The target is an HTH arsR-type domain-containing protein from Bacillota.

Target sequence: MDVAHAQVDVQELADLFKVLGDPTRIRIVQQLLNKEMCVTDIAESMGMGQSAISHQLRVLRQARLVTFRKEGKTVMYSLNDEHVVMLLSQGIEHVSHQ

Starting nanobody, numbered sequentially along the chain: QVQLQESGGGLVQAGGSLRLSCAASGTTSIIYIMGWYRQAPGKEREFVATIRILGETEYADSVKGRFTISRDNAKNTVYLQMNSLKPEDTAVYYCAVSLRGGGSGIDDMDYWGQGTQVTVSS

Predicted structure:
């Protein structure tokens, strides 16, 4: 895609960054950079309740920042695609150099 | 179901080079780990190299400095550049991937390719 000539919904793009503009959601996404995780493991890692994490995952899912698959009875979350991985990787690199 | 297609195997003289490729298809999920494993006749399958989605690599001691793993995330493809090949590198090379991440041992891999033969003559 030629990004310079793409027709983009500016509001949709802004809404994407609003979803990422939350420290709790950023921490969840960072957990998923290296592996998929279930709600229980994310909640345990972050010291938060499962229902709070489930709510945040729903927000992230609706913004297509995360996806999931079923493994037996467990739902496993991961980042949605490589574009999300690259976006987060660049943001982390940027803030880590300053 | 993830399907893995290896290519690039063959016969080469000692000291030569080969480049293996493996393309993964059948998923829109991130493949957190891609790797290469090998099995010589009469031996157990062993770890060769892995690469994580952000580029972190791990190599077996026997191949360090000679083999280089890389991946093209847009194509879900992993490569193994094998230089300075030795007869003891002769094996069937298997591509494997993990959708789970975490460990990179044989038991941690979710999907395996059919394998490609690499033969290094002395």
């Amino acid at each position: 895609m030629d990004v310079a000539h793409a027709q983009v919904d500016v509001q949709e793009l802004a809404d994407l960054f609003k979803v990422l503009g939350d420290p709790t959601r950023i921490r969840i996404v960072q957990q998923l950079l290296n592996k998929e995780m279930c709600v229980t493991d994310i909640a345990e890692s972050m010291g938060m309740g499962q229902s709070a994490i489930s709510h945040q995952l729903r927000v992230l899912r609706q913004a297509r920042l995360v996806t999931f698959r079923k493994e037996g009875k467990t739902v496993m979350y991961s980042l949605n695609d490589e574009h999300v991985v690259m976006l987060l990787s660049q943001g982390i690199e940027h803030v880590s150099h300053q | 179901q993830v399907q893995l297609q290896e290519s690039g195997g063959g016969l080469v003289q000692a000291g030569g080079s080969l480049r293996l490729s493996c393309a993964a298809s059948g998923t829109t999920s991130i493949i957190y780990i891609m790797g290469w494993y090998r099995q010589a006749p009469g031996k157990e399958r062993e770890f060769v190299a892995t690469i994580r989605i952000l580029g972190e690599t791990e190599y077996a001691d026997s191949v360090k400095g000679r083999f280089t793993i890389s991946r093209d995330n847009a194509k879900n493809t992993v490569y193994l550049q094998m230089n300075s090949l030795k007869p003891e590198d002769t094996a069937v090379y298997y591509c494997a991937v993990s959708l789970r991440g975490g460990g990179s041992g044989i038991d941690d891999m979710d999907y395996w390719g059919q394998g490609t033969q690499v033969t290094v003559s002395s």

Nothing here comes from a binding measurement; every structure and every effect is a prediction.

Trial 1 makes Y32E+R100Y, and predicted binding is greatly reduced. In the parent, the best design so far, Tyr32 of CDR1 lies against target residues Leu32 to Glu36 and Ser78, hydrogen bonding to the backbone of Leu32 and Lys35. Arg100 of CDR3 rests on target Glu36 and pairs with it backbone to backbone. The variant has no reliable placement. Trading a ring for a carboxylate near Glu36 and removing a positive charge could each be costly.

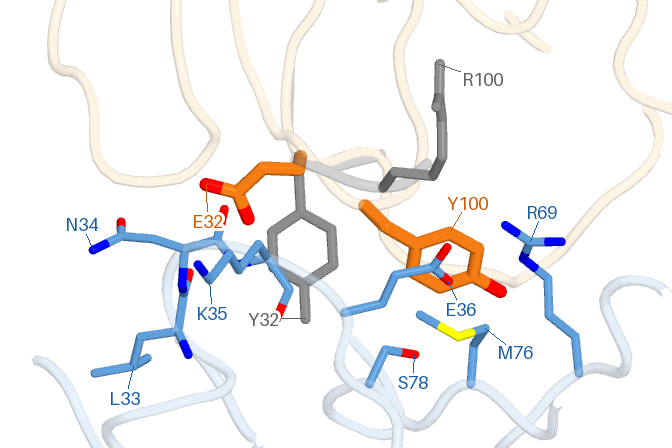
Y32E+R100Y overlaid on the parent's pose near target Leu33 to Glu36, with old side chains gray, new ones orange and target residues blue. In every panel, a dashed line is a polar contact in that particular model; some don't hold up in repeat predictions, and the text doesn't count them.

Trial 2, S29Y+G102V, is favored by the calculation and becomes the parent. Ser29 in CDR1 has no lasting contact, whereas Tyr29 reaches the target strand at Thr67, Phe68 and Arg69 and hydrogen bonds to the Phe68 backbone. In CDR3, Gly102 only grazes target Asn34 and Lys35, and Val102 finds no steady partner. Arg52 of CDR2 also gains a bond to the Asn34 backbone. The added strand contact is a plausible cause, though neither mutation is tested alone.

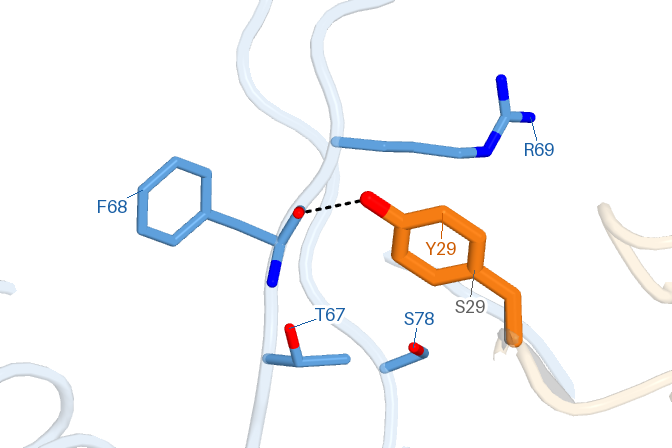
S29Y beside target Thr67, Phe68 and Arg69.

In trial 3, Y29F scores far below the parent, and the complex becomes uncertain. Only a hydroxyl is removed, the likely partner of the target's Phe68 backbone. Since the original serine supports a pose without that bond, the trouble may be a large ring with no polar group to settle it.

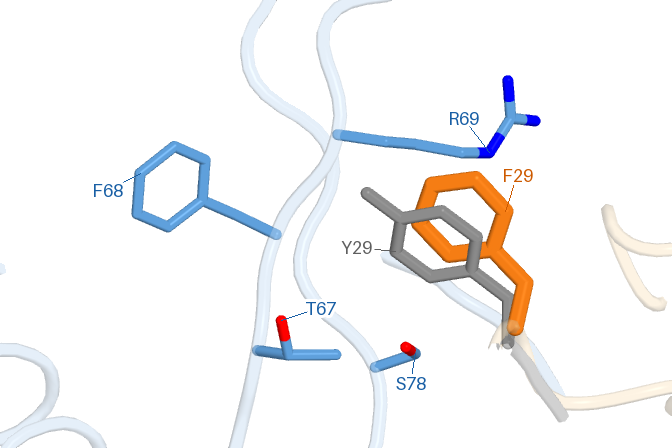
Y29F overlaid on the parent's pose at target Thr67 to Arg69.

Trial 4 combines R100Y+G101Q in CDR3 and is predicted to be strongly deleterious. Arg100 normally holds target Glu36, while Gly101 skims Asn34 and Lys35; the variant does not dock convincingly. Tyr100 has now appeared in two heavy losses, which casts suspicion on it, but replacing the flexible glycine may matter too.

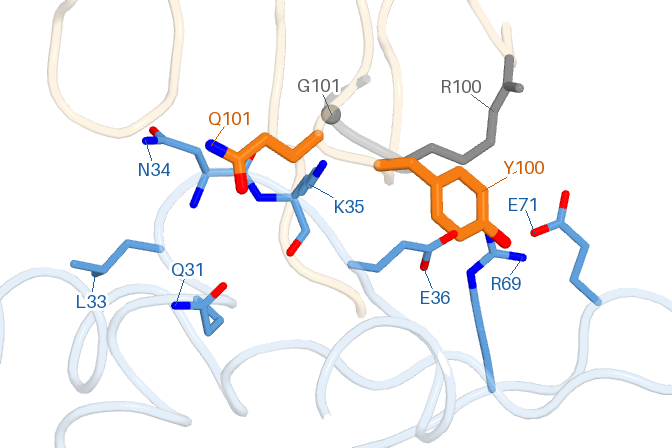
R100Y+G101Q superposed on the parent's pose beside target Asn34 to Glu36.

With R52T in trial 5, predicted binding is essentially unchanged. The shorter threonine gives up the CDR2 hydrogen bond to the target's Asn34 backbone, and binder Leu54 loses touch with target Val85. Both contacts appear dispensable here. Arg52 is retained.

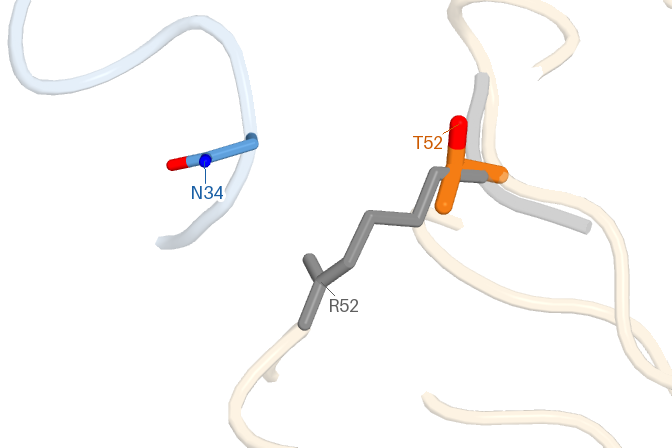
R52T near target Asn34.

L99N, in trial 6, is predicted to be neutral. Leu99 of CDR3 only brushes target Glu36 and Arg69, and Asn99 brushes Glu36 alone. A position this peripheral seems to accept either a hydrophobic or a polar side chain. The parent keeps leucine.

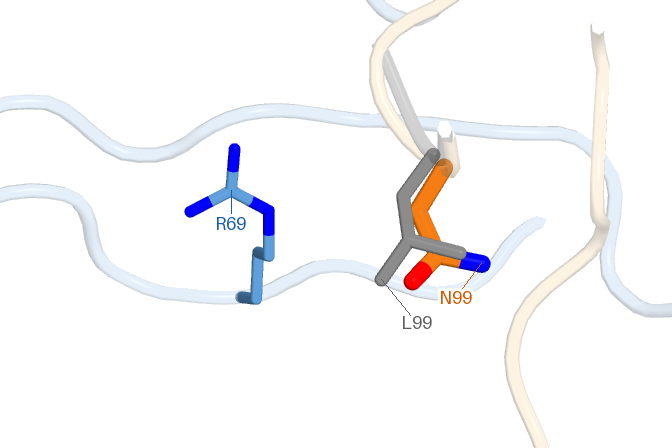
L99N near target Arg69.

Trial 7 introduces R100P, which the calculation strongly disfavors. No dependable pose remains. Proline has no amide hydrogen and restricts the backbone, so it may disrupt the main-chain pairing with target Glu36. It also removes a long, positive side chain from beside that acid, a loss shared with the tyrosine variants.

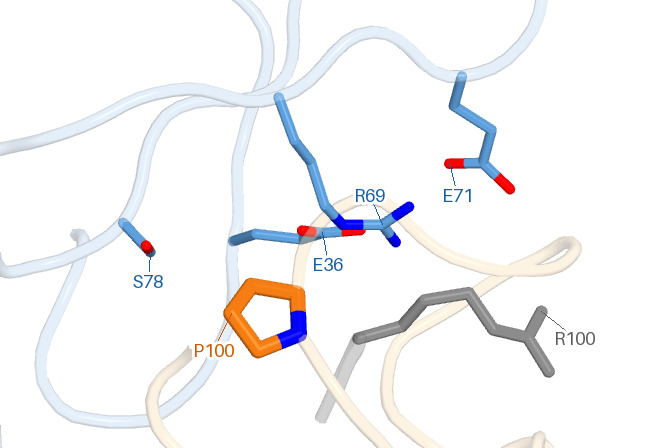
R100P overlaid on the parent's pose near target Glu36, Arg69 and Glu71.

For R52K+I53L in trial 8, predicted binding is sharply reduced. These CDR2 positions ordinarily bond to the target's Asn34 backbone and press against its helical Val85, respectively, and the variant has no clear binding mode. Because position 52 tolerates threonine, suspicion falls on Leu53, which has isoleucine's size but branches farther from the backbone. The pair cannot prove this.

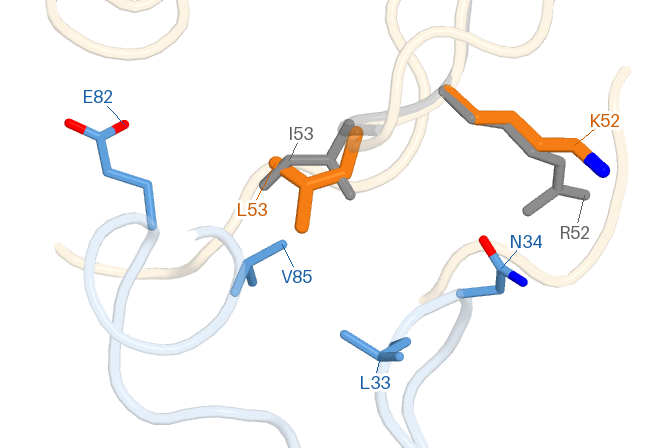
R52K+I53L superposed on the parent's pose near target Asn34 and Val85.

Trial 9 tests I53S alone, and it scores far below the parent. A small polar side chain replaces the hydrocarbon that covers target Val85, and the model can no longer place the nanobody with confidence. Either the lost bulk or the added polarity could be responsible.

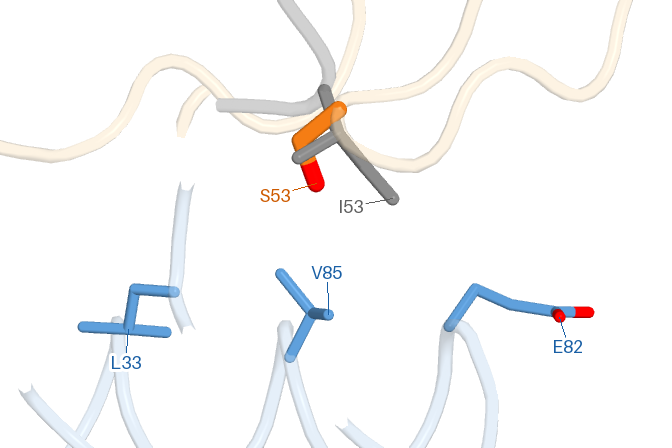
I53S near target Leu33, Glu82 and Val85.

I53A, in trial 10, is predicted to be highly deleterious, again without a settled pose. Alanine is nonpolar, so polarity cannot be the whole explanation. Position 53 probably needs enough side chain, suitably shaped, to reach target Val85.

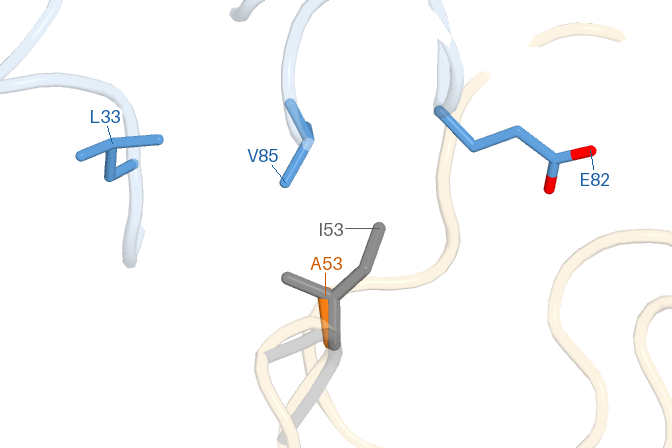
I53A overlaid on the parent's pose near target Leu33, Glu82 and Val85.

In trial 11, I30L is heavily disfavored by the calculation. Ile30 of CDR1 sits against target Leu79 and Asp81, and with leucine the docking is uncertain. Size and hydrophobicity are conserved, which suggests that branching at the beta carbon matters, either for fit or for the shape of the loop.

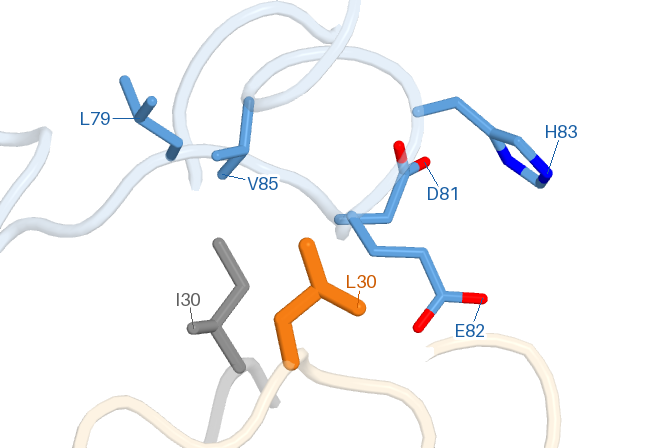
I30L superposed on the parent's pose beside target Leu79 and Asp81.

Trial 12 makes Y29H+I53T and leaves predicted binding about unchanged. His29 gives up tyrosine's contacts with target Thr67 to Arg69 but hydrogen bonds to Ser78, while Thr53 stays against Val85. Target Glu82 gains a hydrogen bond from the backbone of binder Ile31 and a salt bridge with binder Arg71. Threonine is beta-branched like isoleucine, which may be why it serves, although the new bonds could mask a cost. The pair is not carried forward.

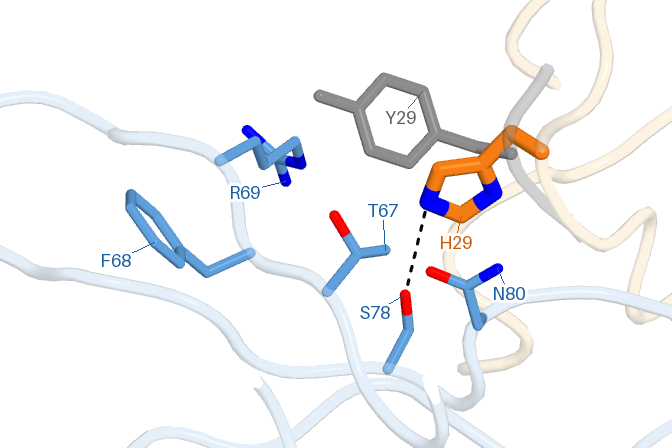
Y29H near target Thr67 to Arg69 and Ser78.

With L54I in trial 13, predicted binding is improved, and the variant becomes the parent. This CDR2 side chain moves from target Val85 to Leu33, another hydrophobic helical residue, while binder Ile30 loses its contact with target Leu79. Isoleucine may fit better against Leu33, but the contacts alone do not account for the gain.

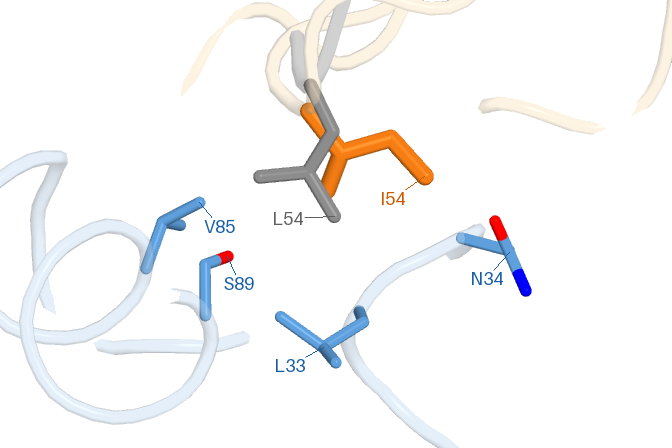
L54I near target Leu33 and Val85.

Trial 14, Y32F+G101P, scores far below this parent and yields no trustworthy pose. Binder Tyr32 now hydrogen bonds to the backbone of target Leu32 and Leu79, and phenylalanine keeps the ring but lacks the hydroxyl suited to such bonds. Proline meanwhile stiffens CDR3 where Gly101 passes target Asn34 and Lys35. Either could be responsible.

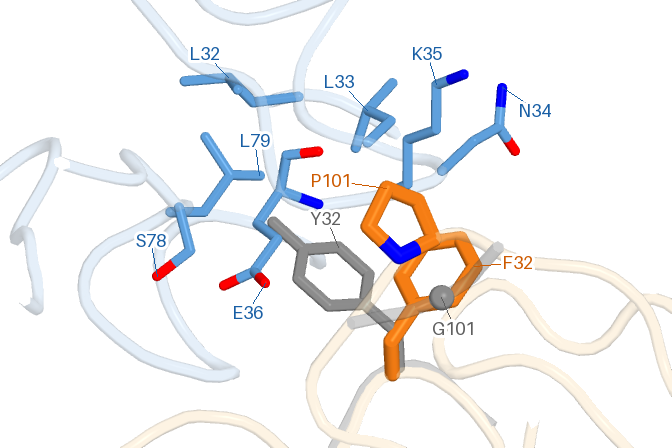
Y32F+G101P overlaid on the parent's pose near target Leu32 to Glu36 and Leu79.

Trial 15 isolates G101P, and the calculation strongly disfavors it. Proline alone is enough to unsettle the complex, so the preceding trial says little about Phe32. Gly101 makes only glancing contact with target Asn34 and Lys35, so its value probably lies in its small size or in the backbone angles it allows next to Arg100.

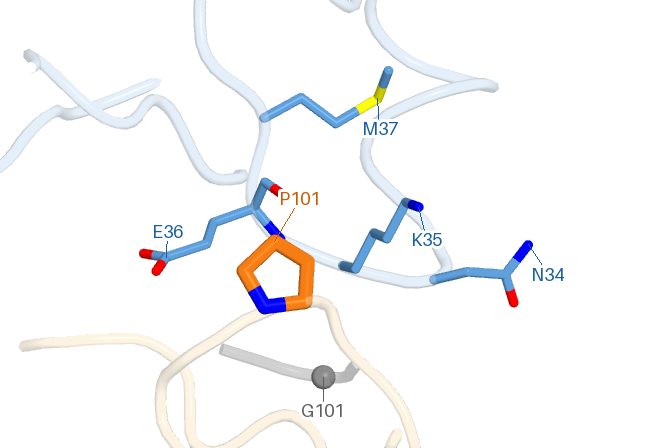
G101P superposed on the parent's pose beside target Asn34 to Met37.

For Y32M+I53M in trial 16, predicted binding is much reduced, with no well-defined complex. Met32 offers neither the ring nor the hydroxyl that tyrosine presents to the target around Leu32. Met53 puts a flexible, unbranched chain where isoleucine meets target Glu82 and Val85. Both changes could loosen the fit, and their effects cannot be separated.

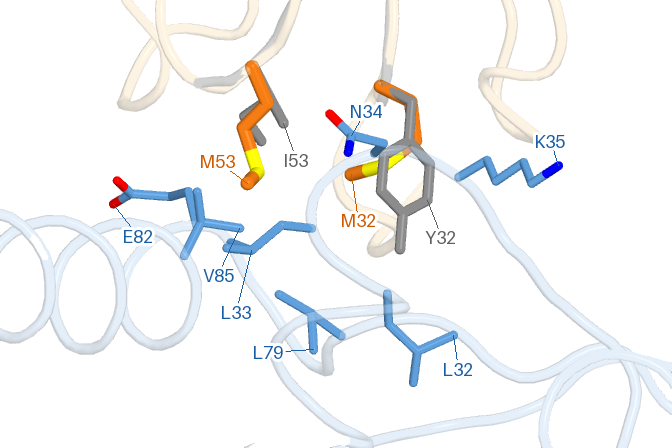
Y32M+I53M overlaid on the parent's pose near target Leu32, Leu79, Glu82 and Val85.

Y32F+G101T, in trial 17, is predicted to be severely deleterious, and the placement is again unreliable. The binder loses the Tyr32 hydroxyl near target Leu32 and Leu79 and gains a branched side chain near Asn34 and Lys35. Threonine is less restrictive than proline, yet it may still crowd a spot suited to glycine. The blame remains unassigned.

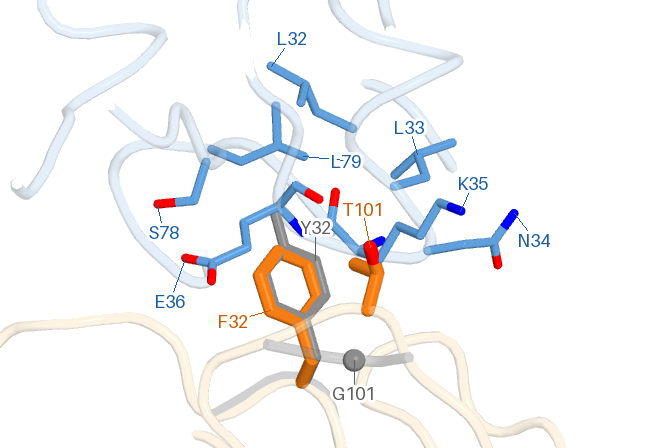
Y32F+G101T superposed on the parent's pose near target Leu32 to Glu36 and Leu79.

Trial 18 makes V102G+G103D in CDR3, scores above the parent and replaces it. Val102 only grazes target Lys35, whereas the restored glycine forms a main-chain hydrogen bond with Asn34. Binder Arg52 still bonds to Asn34, though no longer through that residue's backbone. Position 103 has no steady contact before or after. Glycine may let the loop approach more closely, but the original Gly102 lacked this bond, so Asp103 or the earlier mutations may help shape it.

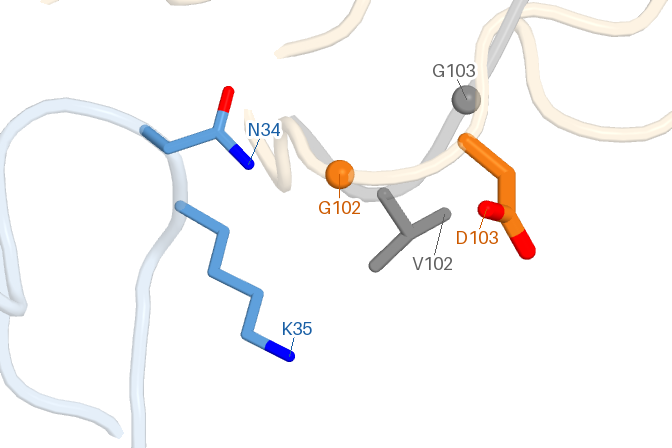
V102G+G103D beside target Asn34 and Lys35.

In trial 19, G101W+G102D is strongly disfavored by the calculation. The two glycines run alongside target Asn34 and Lys35, with Gly102 bonded to the Asn34 backbone, and the variant has no credible pose. A bulky indole and a carboxylate probably obstruct this close approach. Position 102 has accommodated valine, so Trp101 is the stronger suspect, though it is not isolated.

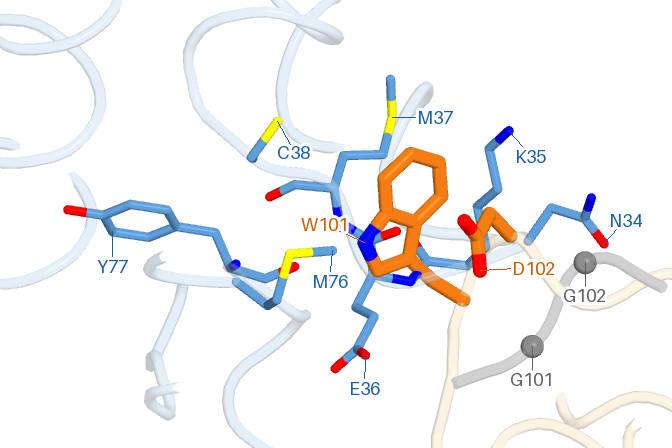
G101W+G102D overlaid on the parent's pose near target Asn34 to Cys38.

The best design is the one from trial 18, which differs from the start by S29Y+L54I+G103D. It scores far above the starting nanobody, and its interface is predicted with confidence.

Final sequence: QVQLQESGGGLVQAGGSLRLSCAASGTTYIIYIMGWYRQAPGKEREFVATIRIIGETEYADSVKGRFTISRDNAKNTVYLQMNSLKPEDTAVYYCAVSLRGGDSGIDDMDYWGQGTQVTVSS

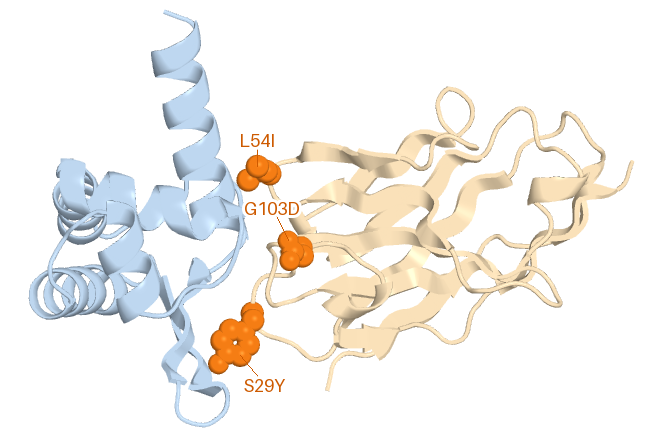
The final complex, with the target pale blue, the binder pale orange and side chains that differ from the start as orange spheres.

The predictions favor a binder that engages the target's backbone from Leu32 to Glu36. Binder Tyr32 spreads over this stretch and bonds to Leu32 and Leu79, Arg100 pairs with Glu36, and Gly102 pairs with Asn34. Every variant that replaces Tyr32, Arg100 or Gly101 is strongly disfavored, although only the prolines at 100 and 101 are tested singly. At the target's Thr67 to Arg69 strand, the preference is for a ring that can hydrogen bond: tyrosine at binder position 29, with histidine a possible alternative, while phenylalanine is best avoided.

Beta-branched side chains are favored at binder positions 30, 53 and 54, where isoleucines meet target Asp81, Val85 and Leu33, respectively. Framework Asn73 adds an untested contact with target Glu82, and binder positions 52 and 99 show some freedom. The calculations argue against shrinking residue 53 to serine or alanine, stiffening or crowding CDR3 at 100 and 101, and treating leucine and isoleucine as interchangeable.